# Reshaping a nanobody against a cyanobacterial polyketide cyclase

The nanobody covers a mostly hydrophobic surface on a polyketide cyclase from Cyanophyceae: a leucine-rich helical stretch and an aromatic residue on a nearby strand.

Target: MAHYNFITVWDIDAPIEDVWEQLIHSEDWPQWWPAVQSVIELEKGDEQGIGNIREYHWKTPLSYALSFKTRLVRIEPPILIEGIASGEVEGKGIWELQSIPKGTRVHYYWTVVTTKLWMNLLALLLKPLMEWNHNATMRQGAQGLSQRMDTEVTCQEMADS

Starting nanobody: QVQLQESGGGLVQAGDSLRLSCTTSGSIFSFLAVGWFRQAPGEEREFGASIIFDGKTHYADSVKGRFTISRDNAKNTVYLQMNSLKAEDTAVYYCAAARIAKGGEGPLALYWGQGTQVTVSS

This is the structural model for those sequences.
């Protein structure tokens, strides 16, 4: 299996509560995040949102359509959103938010495997391409969020294996 | 039809350097990724290095710091500069390339060269 572990940091010149509202309402992501084509709620969670299932349809910068579902398993407003991904990728995504002097720092952790076993050798060839695609997607998100919130958003990729 | 032609293999001594070339039959810009794999006798083919369309590279741990992958777009050629060669680098080296099938949204198509022998004597 191909295994990917990506870390992205957004520094946003806005209060943490405002940033939280943009991230937690993923049904609105298609309005500002070009790679997100649609987000469809399949199941409601409890009163806190635990157990919510949403289906995401992406058109990535490599022109691939990618679909997966997330089940929200941990939500700690305004600092943490964790979901378990299934479908064309399997794994988890974690958004961590923290207040900083100039606004909010967001860490996004994306740890997934692809579900096609025959691609092990091909996956090694393509690893920097998949990294580029993920990073391009996150930069589009930062730029979209900057426009939506009318504030400065920076995007930095963290080194990982 | 896409063809990849490796060259530059040969017999060298441990500690020497060697540069492999992989020339594509069409524009190198048509490929999203080009890379090098190697296969020693009796072993499975293993990844060495890759370079993608924007120049970003990736290396196997066994060659990191010793090998450098690069490209010359005007010559439609990808190079593997191999420094500080060791006997365990002895293998057939294969060029591989990937591009999106016609239409731009299809699956990736993968192409292989015929290989070039590198032998490192101690």
């Amino acid at each position: 299996m191909a295994h990917y572990n990506f870390i992205t940091v957004w520094d946003i010149d806005a209060p943490i509560e405002d940033v939280w509202e943009q991230l937690i309402h993923s049904e609105d992501w298609p309005q500002w995040w070009p790679a997100v084509q649609s987000v469809i709620e399949l199941e409601k969670g409890d009163e806190q949102g635990i157990g919510n299932i949403r289906e995401y349809h992406w058109k990535t910068p490599l022109s691939y359509a990618l679909s997966f579902k997330t089940r929200l398993v941990r939500i700690e407003p305004p600092i943490l959103i964790e979901g378990i991904a299934s479908g064309e990728v399997e794994g988890k995504g974690i958004w961590e938010l923290q207040s900083i002097p100039k606004g909010t720092r967001v860490h996004y952790y994306w740890t997934v495997v692809t579900t096609k076993l025959w691609m092990n050798l091909l996956a090694l060839l393509l690893k920097p391409l998949m990294e580029w695609n993920h990073n391009a997607t996150m930069r589009q998100g930062a730029q979209g969020l900057s426009q939506r919130m009318d504030t400065e958003v920076t995007c930095q990729e963290m080194a990982d294996s | 039809q896409v063809q990849l032609q490796e060259s530059g293999g040969g017999l060298v001594q441990a500690g020497d350097s060697l540069r492999l070339s992989c020339t594509t039959s069409g524009s190198i810009f048509s490929f999203l990724a080009v890379g090098w794999f190697r296969q020693a006798p009796g072993e499975e083919r293993e990844f060495g290095a890759s370079i993608i369309f924007d120049g970003k590279t990736h290396y196997a741990d066994s060659v990191k710091g010793r090998f450098t992958i690069s490209r010359d777009n005007a010559k439609n050629t990808v190079y593997l500069q191999m420094n500080s060669l060791k006997a365990e680098d002895t293998a057939v080296y294969y060029c591989a390339a990937a591009r999106i099938a016609k239409g731009g949204e299809g699956p990736l198509a993968l192409y292989w060269g015929q290989g070039t022998q590198v032998t490192v004597s101690s």

All structures and outcomes here come from computer prediction, not experiment. Numbering runs sequentially along each chain, without an antibody scheme. Replacements are always in the nanobody, and each variant is built on and compared with the running best, initially the starting design.

## L32I + A33F + L110M

Problem: In CDR1, Leu32 rests on target Leu129 and Ala33 grazes target Leu125 and Leu126; CDR3's Leu110 meets target Leu122. How do these hydrophobic replacements fare?

Solution: Predicted affinity is far lower, with no reliable binding arrangement. Phenylalanine may crowd alanine's small space, though any of the three could be responsible.

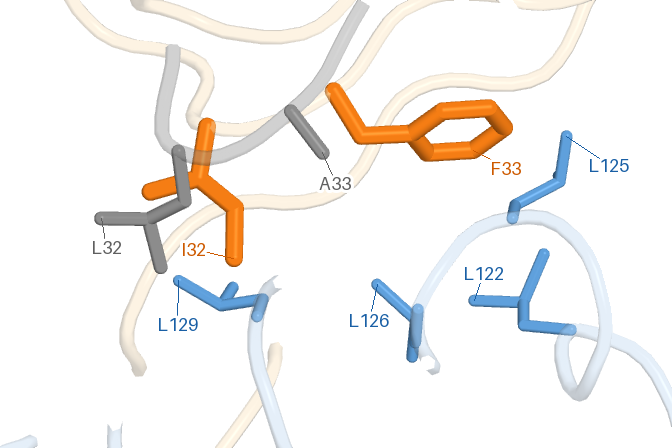
L32I and A33F near target Leu125, Leu126 and Leu129, with old side chains gray, new ones orange and target residues blue. Only one of the repeated predictions is pictured each time, with dashes for its possible hydrogen bonds; some don't hold up in repeat predictions, and the text doesn't count them.

## L32D + S50Y + P107L

Problem: Leu32 contacts target Leu129, CDR2's Ser50 touches target Leu125 and hydrogen-bonds to its backbone, and CDR3's Pro107 has no consistent partner. What follows from replacing them?

Solution: Predicted affinity falls sharply, and placement becomes uncertain. Burying aspartate against leucine could be costly, as could forcing tyrosine into serine's space.

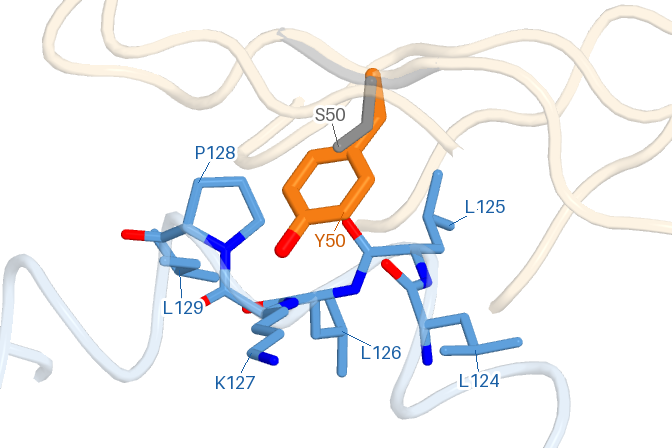
S50Y, overlaid on the earlier pose, near target Leu125, Pro128 and Leu129.

## H58R

Problem: CDR2's His58 lies against target Lys127 and Pro128. What does arginine do here?

Solution: Predicted affinity is higher, making this the running best. Arg58 keeps the Pro128 contact but brings positive charge near Lys127, so the contacts do not explain the gain.

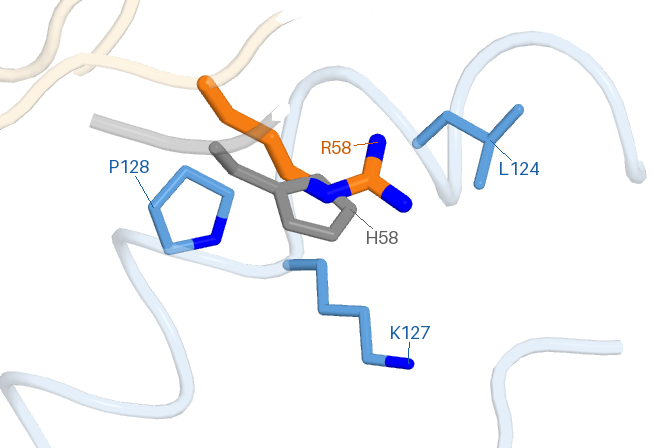
H58R beside target Lys127 and Pro128.

## L32T + I52L + L110F

Problem: Leu32 and CDR2's Ile52 share target Leu129, Ile52 also meets target Pro128, and Leu110 meets target Leu122. How does reshaping these contacts turn out?

Solution: The variant has much lower predicted affinity and no dependable pose. Threonine offers less hydrophobic surface, while the other replacements alter branching or bulk; each might spoil the fit.

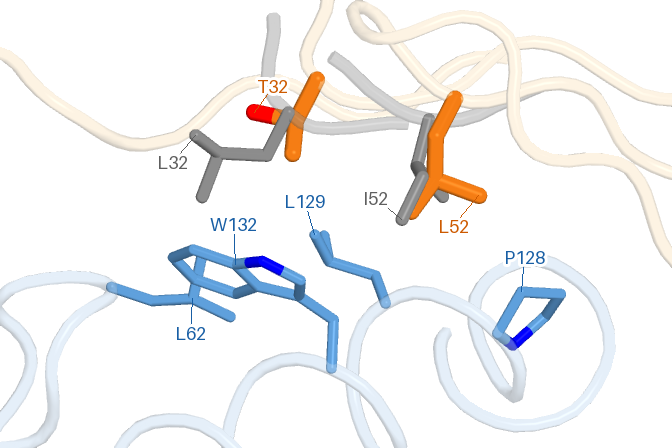
I52L and L32T near target Pro128, Leu129 and Trp132.

## F53Y + A97S + P107M

Problem: CDR2's Phe53 sits against target Leu129 and Trp132, CDR3's Ala97 brushes target Leu125, and Pro107 lacks a steady contact. What comes of two added hydroxyls and a methionine?

Solution: Predicted affinity drops steeply, leaving no trustworthy complex. The hydroxyls may lack partners in these oily surroundings, but neither is tested alone.

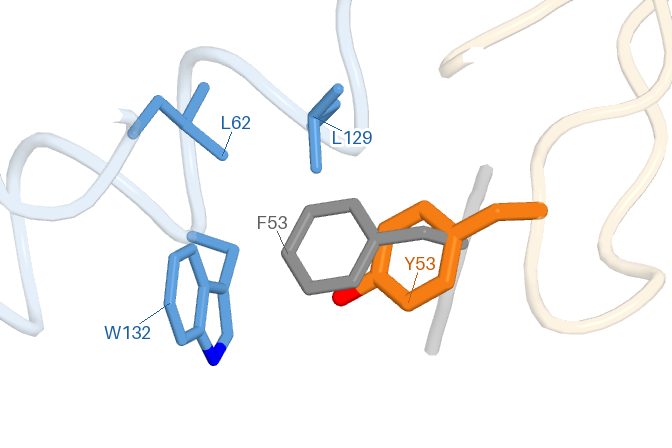
F53Y near target Leu62, Leu129 and Trp132.

## L108F

Problem: CDR3's Leu108 contacts target Leu126. What does an aromatic ring change?

Solution: Predicted affinity is about the same, so the running best stands. Phe108 reaches target Tyr64, Trp118, Leu122, Leu126, Leu129 and Met130, and nanobody Ile52 gains target Trp132. The ring apparently fits, but broader contact brings no clear benefit.

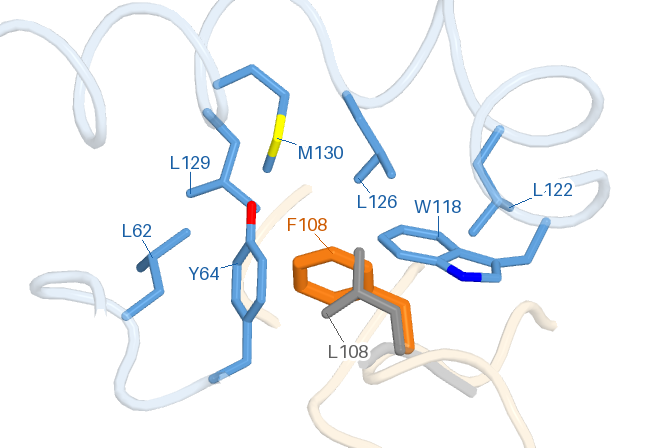
L108F among target Tyr64, Trp118, Leu122, Leu126, Leu129 and Met130.

## P107F

Problem: Pro107 makes no lasting target contact. How does phenylalanine compare?

Solution: Predicted affinity is lower. Phe107 finds no steady partner either, so the loop may lose proline's rigidity without compensation.

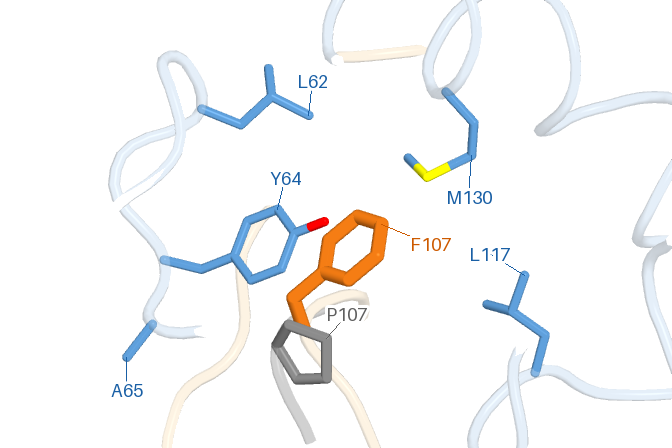
P107F with target Leu62, Tyr64 and Ala65.

## I100L + G104R + L108F

Problem: In CDR3, Ile100 now only skims target Leu62, Gly104 has no stable contact, and Leu108 touches target Leu126. What do these replacements do together?

Solution: Predicted affinity is higher, and all three enter the running best. Leu100 meets target Tyr64, while Phe108 spans target Tyr64, Leu122, Leu126 and Leu129. Arg104 has no steady partner, and nanobody Ala33 loosens from target Leu125. Since L108F alone was neutral, its companions probably matter, perhaps by organizing the loop around Tyr64.

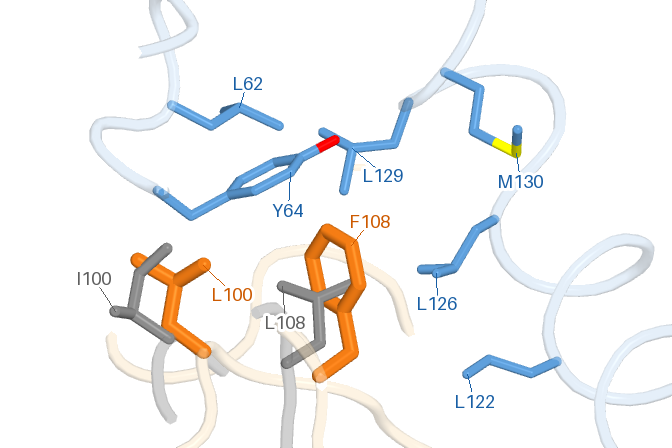
L108F and I100L near target Tyr64, Leu122, Leu126 and Leu129.

## P107F with Leu100, Arg104 and Phe108

Problem: Pro107 now rests on target Tyr64. How does phenylalanine fare in this setting?

Solution: Predicted affinity is essentially unchanged, and the replacement is not kept. Phe107 only grazes Tyr64, and nanobody Leu100 loses its contact there. The earlier penalty is absent, suggesting that the surrounding loop matters.

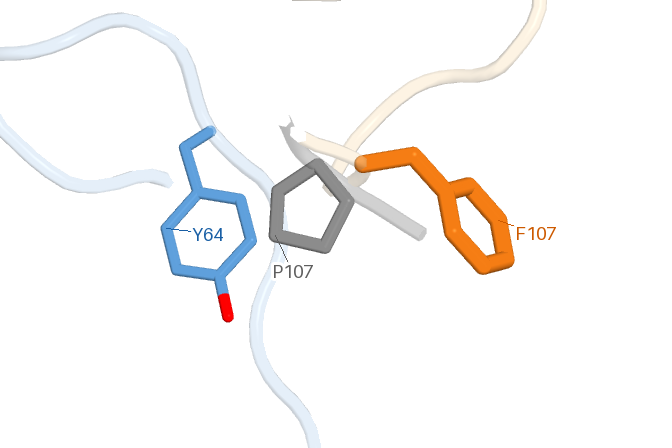
P107F beside target Tyr64.

## I28L + G103S + P107F

Problem: CDR1's Ile28 and CDR3's Gly103 lack consistent target contacts, while Pro107 touches target Tyr64. What happens when all three change?

Solution: This variant has higher predicted affinity and becomes the running best. Phe107 lies against target Tyr64, Leu66 and Glu88, and nanobody Lys102 gains a salt bridge to Glu88. Leu28 and Ser103 make no steady contacts, yet P107F alone was neutral, so one or both may help indirectly. Serine, being less flexible than glycine, could steady the loop.

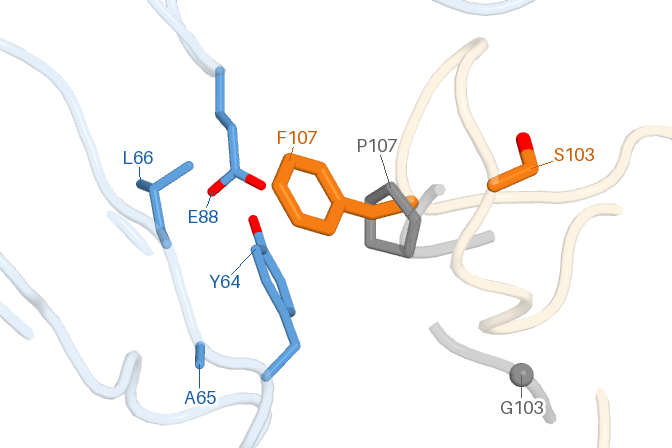
P107F and G103S with target Tyr64, Leu66 and Glu88.

## E105D

Problem: CDR3's Glu105 leans on target Trp118. Does shortening it matter?

Solution: Predicted affinity barely moves, and Glu105 stays. Asp105 only brushes target Lys116 and Trp118, while nanobody Ser50 loses its hydrogen bond and packing with target Leu125. Neither these nor the Trp118 contact seems indispensable here.

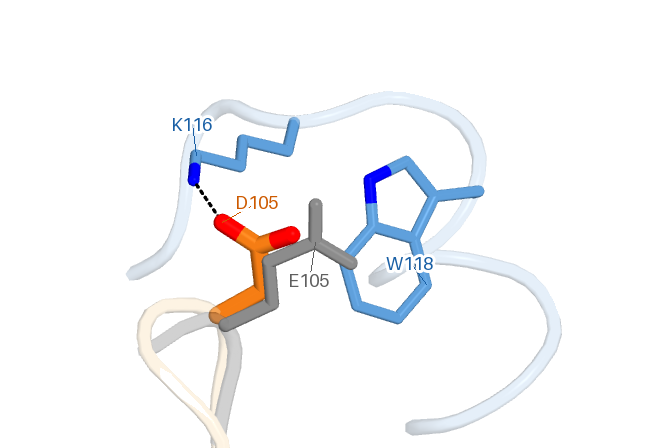
E105D near target Lys116 and Trp118.

## A33R + G35I + D54N

Problem: Ala33 and CDR1's Gly35 lightly touch target Leu125, Ala33 also grazes target Leu126, and CDR2's Asp54 skims target Trp132. What do two larger side chains and a neutral amide bring?

Solution: Far lower predicted affinity results, with no credible pose. Arginine and isoleucine may overfill the space facing the helix, although asparagine's role is unresolved.

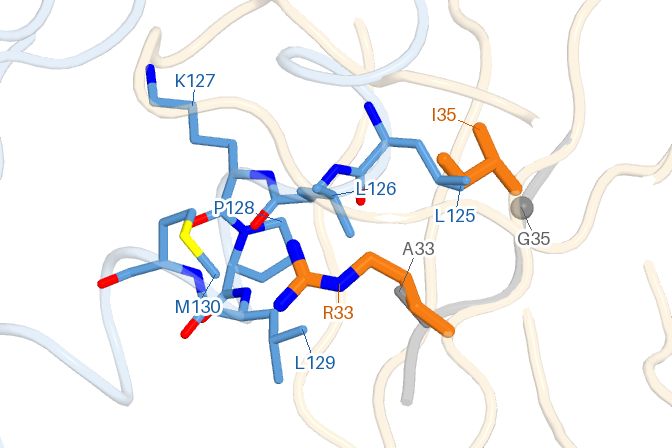
A33R and G35I, overlaid on the earlier pose, near target Leu125, Leu126 and Leu129.

## A97N + A98H + F108H

Problem: Ala97 grazes target Leu125; neighboring Ala98 grazes target Leu122, Leu125 and Leu126. Phe108 covers target Tyr64, Leu122, Leu126, Leu129 and Met130. How do polar replacements fare?

Solution: Predicted affinity is much lower, and the nanobody cannot be placed with confidence. Polar groups plausibly pay to shed water here, and both alanine sites gain bulk.

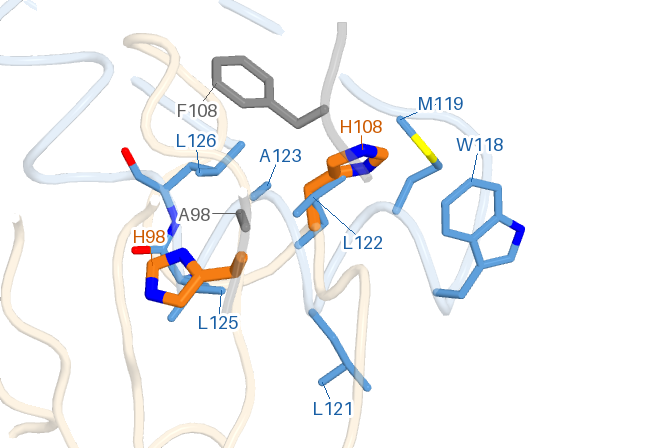
F108H and A98H, overlaid on the earlier pose, near target Leu122, Leu125 and Leu126.

## F53Y + D54N + L110V

Problem: Phe53 contacts target Leu129 and Trp132, Asp54 brushes that tryptophan, and Leu110 meets target Leu122. What is the effect of these conservative replacements?

Solution: Predicted affinity plunges, with no reliable pose. Each position has also changed in another poorly performing combination, so none can be singled out. Tyrosine's hydroxyl or an altered fit against Leu122 could contribute.

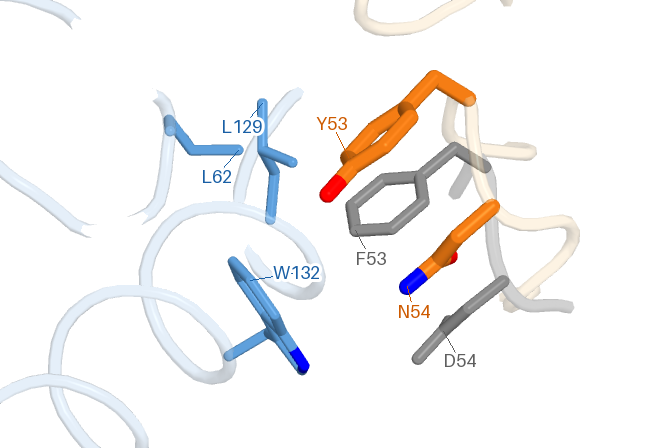
F53Y and D54N near target Leu62, Leu129 and Trp132.

## L100F

Problem: Leu100 sits against target Tyr64. What happens with ring facing ring?

Solution: This replacement alone makes predicted affinity far lower and the pose uncertain. Isoleucine and leucine are both accommodated here, so phenylalanine is probably too large or rigid.

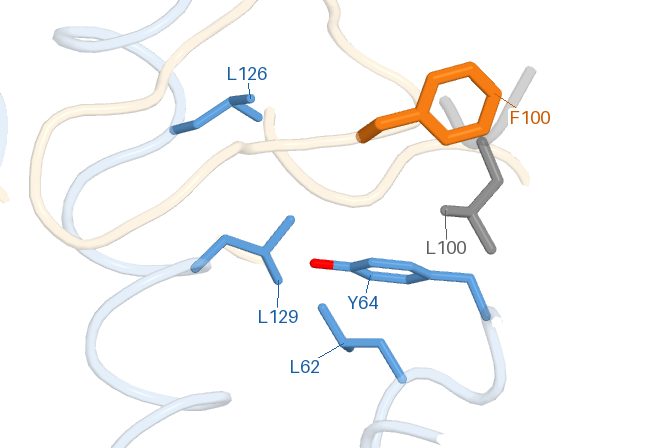
L100F, overlaid on the earlier pose, near target Leu62, Tyr64, Leu126 and Leu129.

## A33L + A96M + E105P

Problem: Ala33 skims target Leu125 and Leu126, CDR3's Ala96 skims that same Leu125, and Glu105 contacts target Trp118. How do these nonpolar replacements perform?

Solution: Predicted affinity is far lower, without a convincing pose. Every enlargement of Ala33 accompanies a large loss, suggesting limited room, but methionine's bulk or proline's backbone constraint could also be responsible.

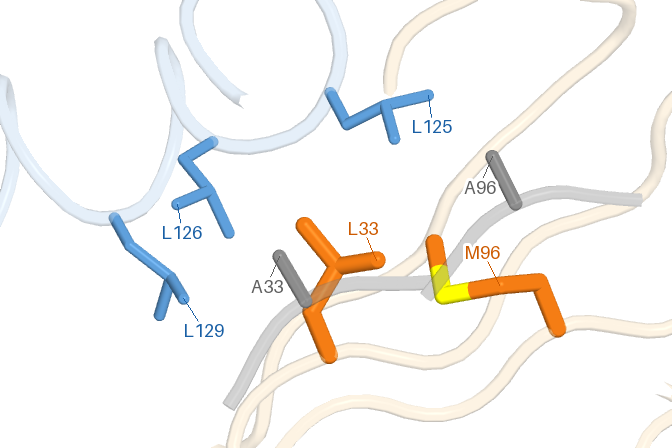
A33L and A96M near target Leu125, Leu126 and Leu129.

## What this target wants

The overall best carries I28L + H58R + I100L + G103S + G104R + P107F + L108F. Its predicted affinity is far higher than the starting design's, and its modelled interface is moderately confident.

Final nanobody: QVQLQESGGGLVQAGDSLRLSCTTSGSLFSFLAVGWFRQAPGEEREFGASIIFDGKTRYADSVKGRFTISRDNAKNTVYLQMNSLKAEDTAVYYCAAARLAKSREGFFALYWGQGTQVTVSS

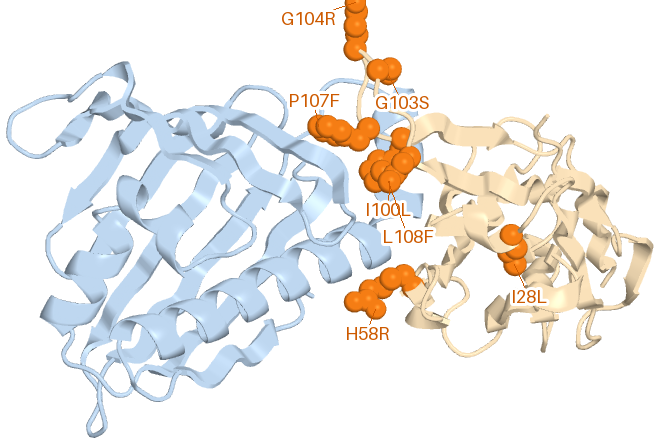
The final complex, with target pale blue, nanobody pale orange and side chains that differ from the start as orange spheres.

The predictions favor hydrophobic coverage of the target's helical leucines. Nanobody Leu32, Ile52 and Phe53 surround target Leu129, with the latter two reaching target Trp132. Framework Phe37, Phe47 and Trp112 together cover target Leu121, Leu124 and Leu125, while nanobody Leu110 meets target Leu122.

Around target Tyr64, they favor an aliphatic side chain at nanobody position 100 and phenylalanines at 107 and 108, though those rings appear in improved variants only alongside other replacements. Polar contacts complete the modelled interface: nanobody Lys56 and Lys102 pair with target Glu131 and Glu88, respectively, and nanobody Ser50 hydrogen-bonds to target Leu125's backbone. Arginine is favored over histidine at nanobody position 58, beside target Pro128.

The clearest thing to avoid is phenylalanine at nanobody position 100. More tentatively, because the evidence comes from combinations, the predictions favor keeping nanobody positions 33, 35, 50 and 96–98 small, preserving Leu32, Phe53 and Leu110, and keeping new polar side chains off the target's leucine-rich face.